# Mutational analysis of a minibinder against RidA

The binder covered a largely acidic surface of the enamine deaminase RidA from Gammaproteobacteria, formed by helices, their adjoining loops and the end of the chain. It was a 91-residue minibinder that faced this surface with an arginine-rich sheet and one loop. All structures and binding effects described here were predicted by computation, and none was measured in the laboratory.

Target sequence: MKKQKIYSGAPWEKTVSYCRAIRVGDHIFVSGTTSINESGEIIGIGDVYQQAKFIFNKIENVLHELDSSLEDIVRTRTFITDMNNFEGFSKAHGECFSGIDPAATCVEVSGFVDKNLLIEIEVDAIIM

Starting binder: DRRQRFRMDLRDEGREYRVVVRVRGSSDTSASASIDGDTLTADIRSSDGDSIRAEVSLEDLRNMPFSKSKRFRLRFPGSNDRVLVDVYQKN

Each variant was made from, and compared with, the best design so far, called the template.

## 1. R18H/K68R/Y88Q

The R18H/K68R/Y88Q variant, set against the template, was a weaker predicted binder. Binder Arg18 had formed a salt bridge with target Asp67, the loop residue Lys68 had hydrogen-bonded to target Glu60 and Asn61, and Tyr88 had rested on target His64. The variant could not be placed reliably, leaving its new contacts unknown.

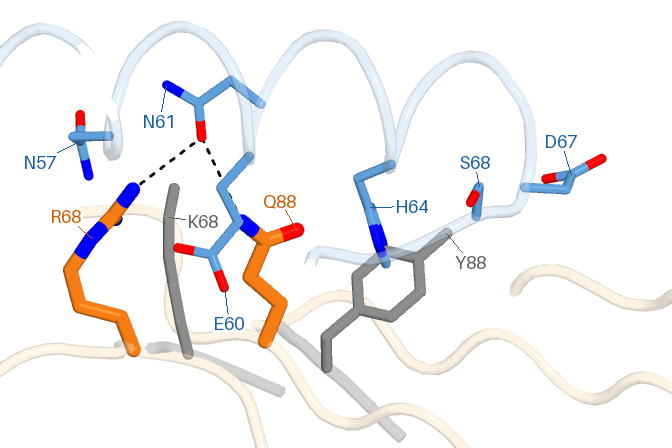
Y88Q and K68R near target Glu60, Asn61 and His64, with old side chains gray, new ones orange and target residues blue. Here and below, any dashes link polar atoms that lie close in one sampled model; the discussion ignores those that don't recur across predictions.

## 2. R5S/R22W/F66W

Against the target, R5S/R22W/F66W was predicted to perform worse than the template. The binder's strand residues Arg5 and Arg22 had paired with target Asp67 and Asp72, while its loop residue Phe66 had packed against target Lys53, Phe56, Glu95 and Cys96. No dependable arrangement emerged, possibly because two positive charges were removed.

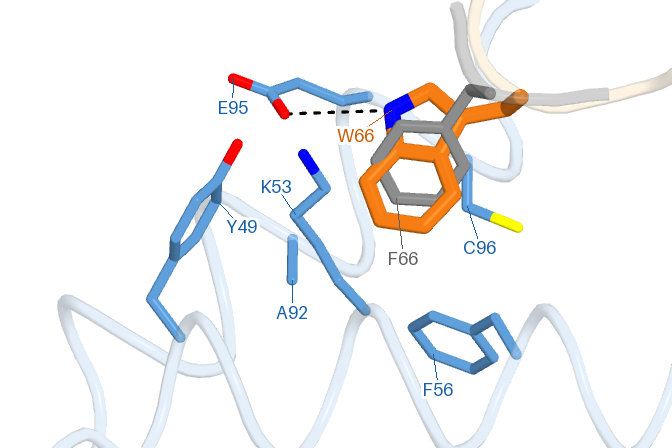
F66W beside target Lys53, Phe56, Glu95 and Cys96.

## 3. R5S/V23T/F66R

The computed consequence of R5S/V23T/F66R was weakened binding. The binder again gave up Arg5, and a charged side chain replaced the packing ring of Phe66; its Val23 had made no lasting contact. The binding mode was unresolved.

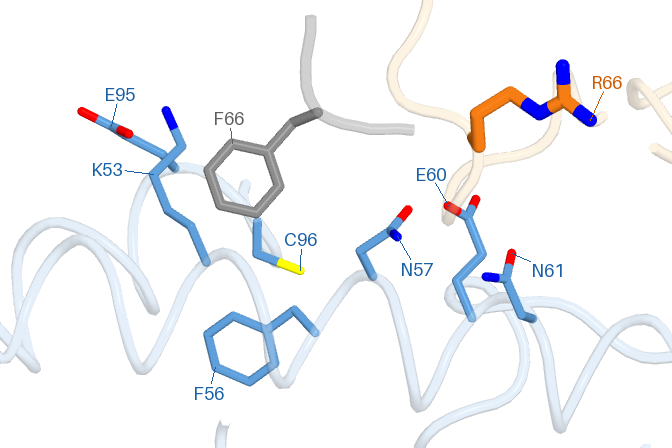
F66R near target Lys53, Phe56 and Glu95, with the variant overlaid on the earlier pose.

## 4. L84F/D86T/Y88L

For the binder carrying L84F/D86T/Y88L, predicted association was disfavored relative to the template. On its last strand, Leu84 had grazed target Met128 and Asp86 had lain near the like-charged target Asp72. Any relief of that repulsion may have been outweighed by losing the ring against target His64, although the complex was too uncertain to tell.

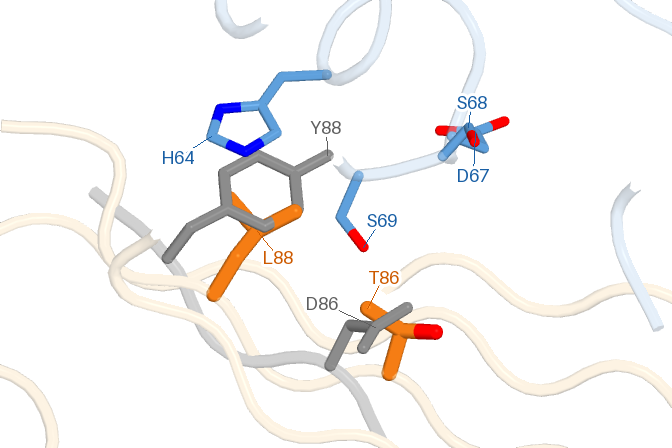
Y88L and D86T near target His64, Asp67 and Ser69.

## 5. R7M/R22N/K68P

The R7M/R22N/K68P variant was a far weaker predicted binder than the template, and had no well-defined placement. Binder Arg7 and Arg22 had formed salt bridges with target Asp67 and Asp72. Besides removing these charges, the variant introduced a proline, which cannot donate a backbone hydrogen bond, where Lys68 had bonded to target Glu60.

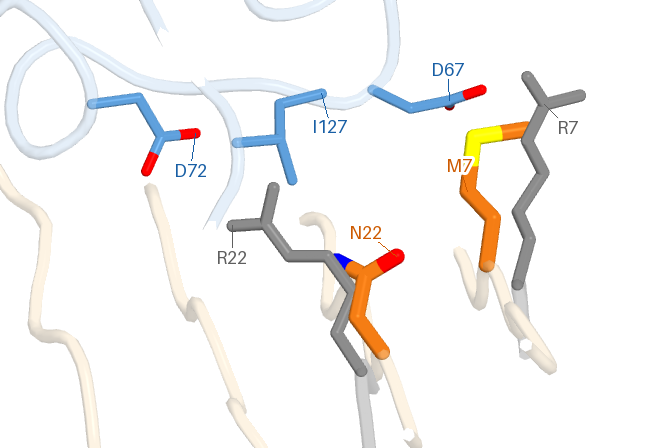
R22N and R7M near target Asp67, Asp72 and Ile127.

## 6. R22Y/K68Q/R71H

In the models, R22Y/K68Q/R71H performed worse than the template. Binder Arg22 and Arg71, on separate strands, had both paired with target Asp72. All three replacements are largely uncharged and probably suited this acidic surface less well, but their contacts could not be established.

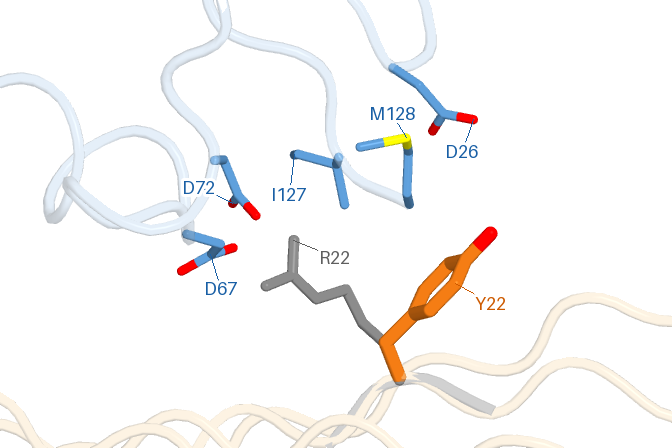
R22Y near target Asp67, Asp72 and Ile127, superimposed on the earlier pose.

## 7. R22H/F66L/D86E

R22H/F66L/D86E weakened predicted binding. Histidine lacks the reach and dependable charge of binder Arg22, leucine offers less packing surface than Phe66, and glutamate retained the negative charge that had lain near target Asp72. The orientation on the target remained uncertain.

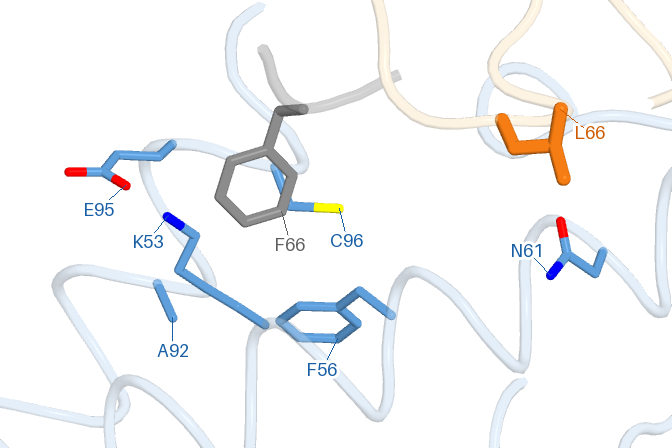
F66L near target Lys53, Phe56 and Cys96, shown in the earlier pose.

## 8. D50E/F66N/D86Y

With D50E/F66N/D86Y, modelled association was less favorable than for the template, and no convincing complex formed. Binder Asp50 had made no sustained contact. A small polar residue in place of Phe66 may have cost more in packing than was gained by neutralizing binder Asp86.

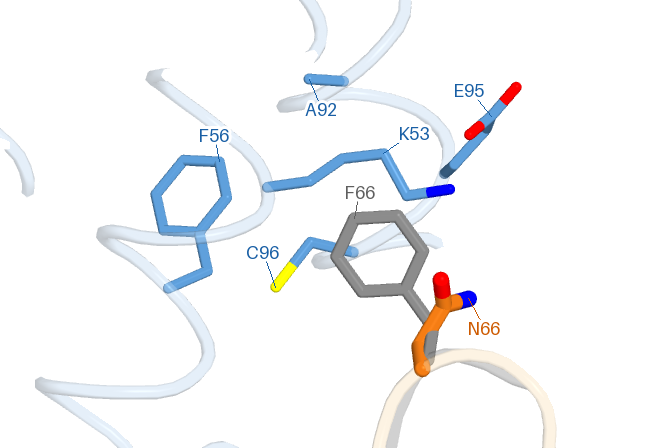
F66N near target Phe56, Glu95 and Cys96, overlaid on the earlier pose.

## 9. R5N/R7Q/R71K

Set against the template, R5N/R7Q/R71K was predicted to bind more weakly. Both first-strand salt bridges to target Asp67 lost their arginines. Lysine kept the charge of binder Arg71, but not the broad guanidinium group that had met target Glu71 and Asp72. The new contacts were indeterminate.

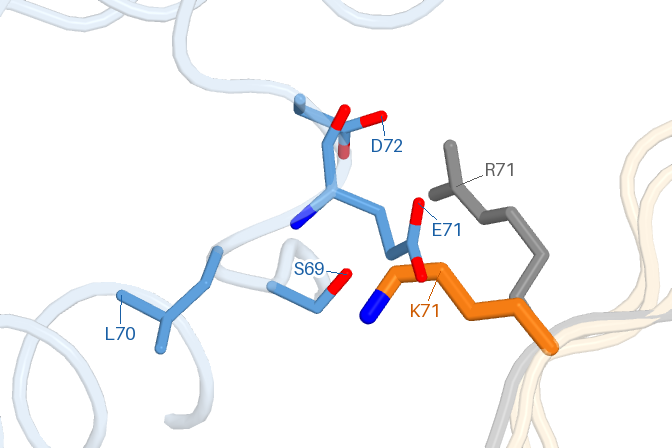
R71K near target Glu71 and Asp72, placed in the earlier pose.

## 10. R18D/F66Y/L84F

R18D/F66Y/L84F was expected to perform worse against the target than the template. The two aromatic replacements enlarged binder residues that had touched the target, while R18D turned a partner of target Asp67 into a like charge. Repulsion was a plausible cause, though no trustworthy geometry was obtained.

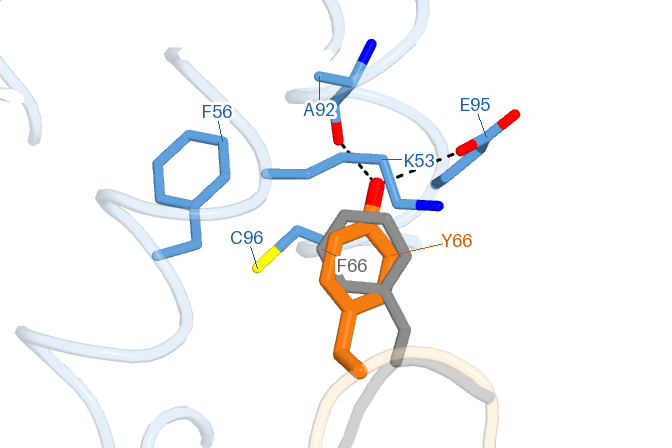
F66Y beside target Lys53, Phe56 and Glu95.

## 11. R7I/R18V/R71E

The predicted consequence of R7I/R18V/R71E was greatly weakened binding. The binder lost two partners of target Asp67 and acquired a carboxylate where Arg71 had faced target Glu71 and Asp72. This erosion of charge complementarity may explain why it found no settled position.

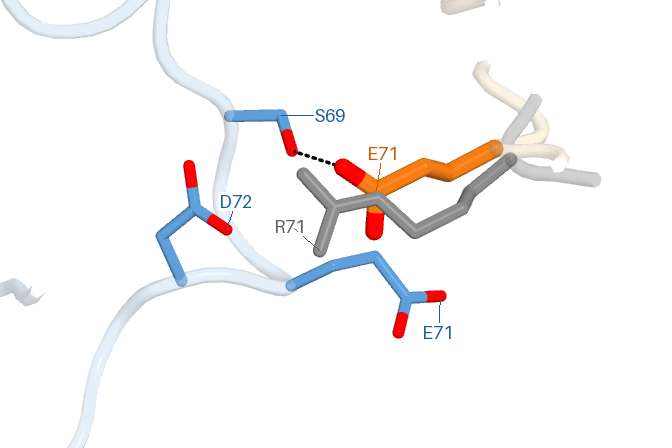
R71E near target Ser69, Glu71 and Asp72.

## 12. Y88F/Q89L/K90M

For the binder carrying Y88F/Q89L/K90M, predicted association was strongly favored over the template. Binder Tyr88 had packed on target His64 and hydrogen-bonded to its backbone; Phe88 gave up that bond but packed across target His64, Asp67, Ser68 and Ser69. Positions 89 and 90 had made no steady contact, whereas Leu89 now brushed the same histidine and Met90 lay against it.

Elsewhere, binder Arg18 gained a hydrogen bond to the backbone of target His64, and Val20 packed on target Asp67. Binder Arg22 lost its salt bridge and approached the like-charged target Arg23, and Phe66 left target Lys53 and Phe56. The broader nonpolar patch presumably outweighed these losses, although no single mutation could be credited. This variant became the template.

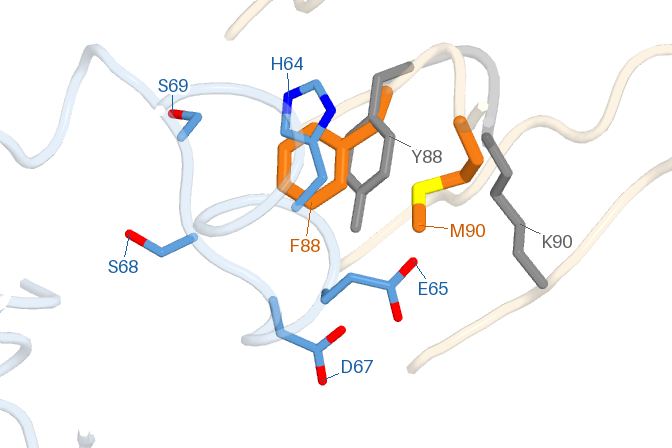
Y88F and K90M near target His64, Asp67, Ser68 and Ser69.

## 13. L58A/F66I/L84V

The L58A/F66I/L84V variant was a much weaker predicted binder than the new template. Binder Phe66 had packed on target Glu95, and Leu84 had only skimmed target Met128. Leu58 lay in the binder's helix without steady target contact, so shortening it may have disturbed the fold. The variant could not be positioned with confidence.

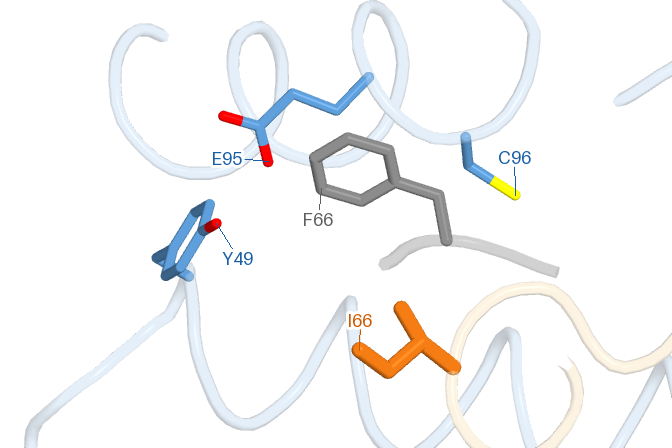
F66I near target Tyr49, Glu95 and Cys96, superimposed on the earlier pose.

## 14. S26D/R45S/V85I

Against the target, S26D/R45S/V85I was computed to perform far worse than the template. None of these binder positions, one in a loop and two in strands, steadily touched the target before or after mutation. Binder Phe66 gained packing on target Cys96, so the contacts did not explain the decline.

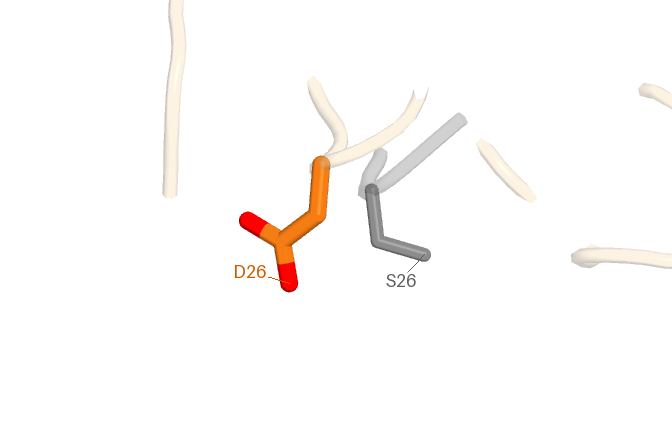
S26D, with no target residue near enough to be drawn.

## 15. R5F/D48S/F66I

R5F/D48S/F66I strengthened predicted binding. Binder Phe5 packed on target Asp67 in place of the arginine's salt bridge, and Ile66 packed on target Cys96 as well as Glu95. Position 48 remained out of contact, though it shed a negative charge. Close packing could apparently substitute for one of several salt bridges to that aspartate. F66I, also present in variant 13, was evidently tolerable in this combination. All three mutations were carried forward.

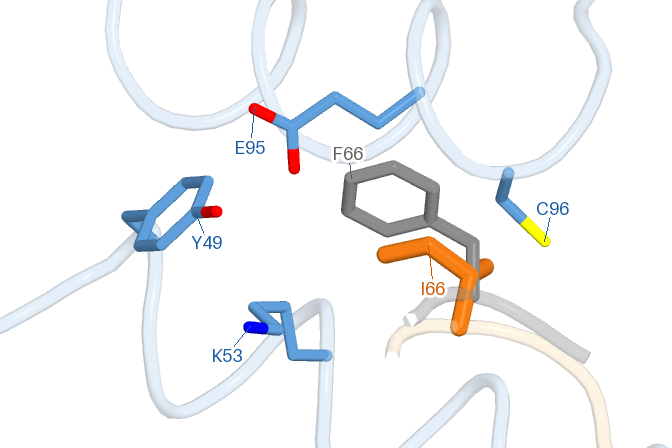
F66I near target Lys53, Glu95 and Cys96.

## 16. R3K/S67R/R71H

With R3K/S67R/R71H, modelled association was strongly disfavored relative to the template. Binder Arg3 had paired with target Asp26, Ser67 had hydrogen-bonded to target Glu60, and Arg71 had paired with target Asp72. Crowding in the loop or the lost charge at position 71 could have been responsible, but no reliable structure of the complex was available.

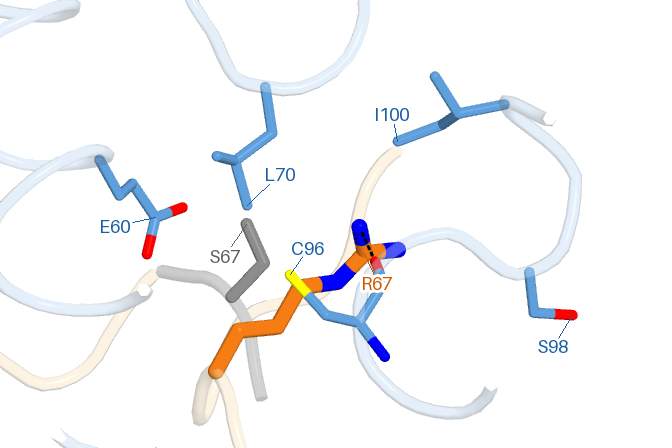
S67R near target Glu60, Leu70 and Cys96.

## 17. I44V/R45S/I52V

The I44V/R45S/I52V variant was predicted to be about equivalent to the template. These binder strand positions made no steady target contact in either form, although binder Arg82 gained a hydrogen bond to the backbone of target Met128. The result suggested that R45S alone had not caused the decline of variant 14. The template was retained.

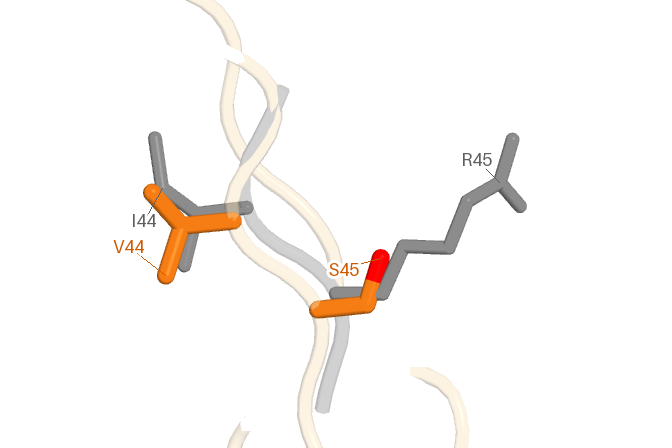
I44V and R45S, with no target residue close enough to be shown.

## 18. S26D/M64N/L74F

S26D/M64N/L74F was predicted to perform better than the template, and was adopted. The two binder loop positions and strand position 74 had no steady target contact before or after, so direct interactions did not account for the gain. An effect on the binder's own conformation was possible. S26D had also appeared in variant 14, so its individual effect remained unclear.

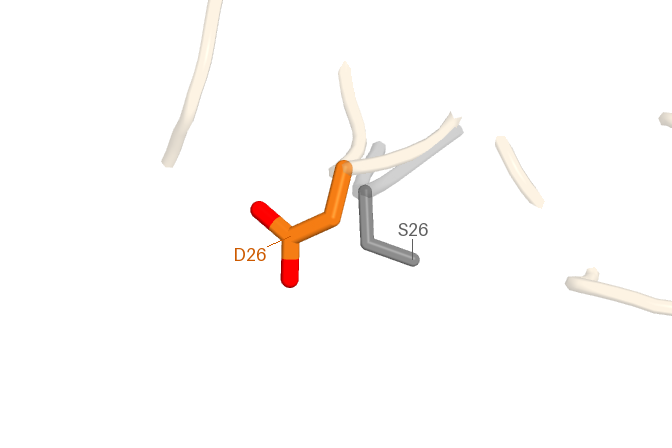
S26D, with no target residue within drawing range.

## The resulting design

The best design combined Y88F/Q89L/K90M, R5F/D48S/F66I and S26D/M64N/L74F. It had a confidently modelled interface and was predicted to bind far better than the starting design.

Final binder: DRRQFFRMDLRDEGREYRVVVRVRGDSDTSASASIDGDTLTADIRSSSGDSIRAEVSLEDLRNNPISKSKRFRFRFPGSNDRVLVDVFLMN

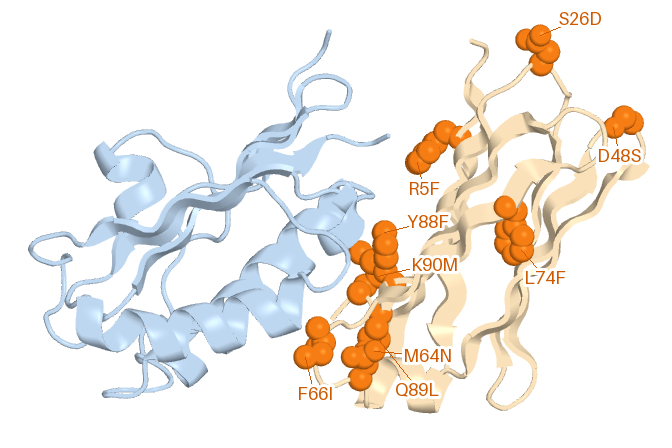
The final complex, with the target pale blue, the binder pale orange and side chains that differ from the start as orange spheres.

The predictions favored nonpolar packing set among positive charges. Binder Phe88 and Met90 covered target His64, to which Leu89 made a backbone hydrogen bond, while Phe5 and Val20 packed on target Asp67. Arginines suited the target's carboxylates: binder positions 3 and 24 paired with Asp26, 7 and 18 with Asp67, 71 with Asp72, and 73 with Glu71. Binder Arg22 and Arg82 bonded to the backbone of target Asp67 and Met128, respectively. In the binder's loop, the models favored a hydrophobic residue at 66 against target Glu95 and Cys96, with Ser67 and the backbone at 68 bonding to target Glu60.

The predictions argued against removing several positive charges together, placing acids at binder positions 18 or 71, introducing proline at 68, or giving up the aromatic ring at 88. Because mutations were always made in groups, these preferences remain inferences about combinations.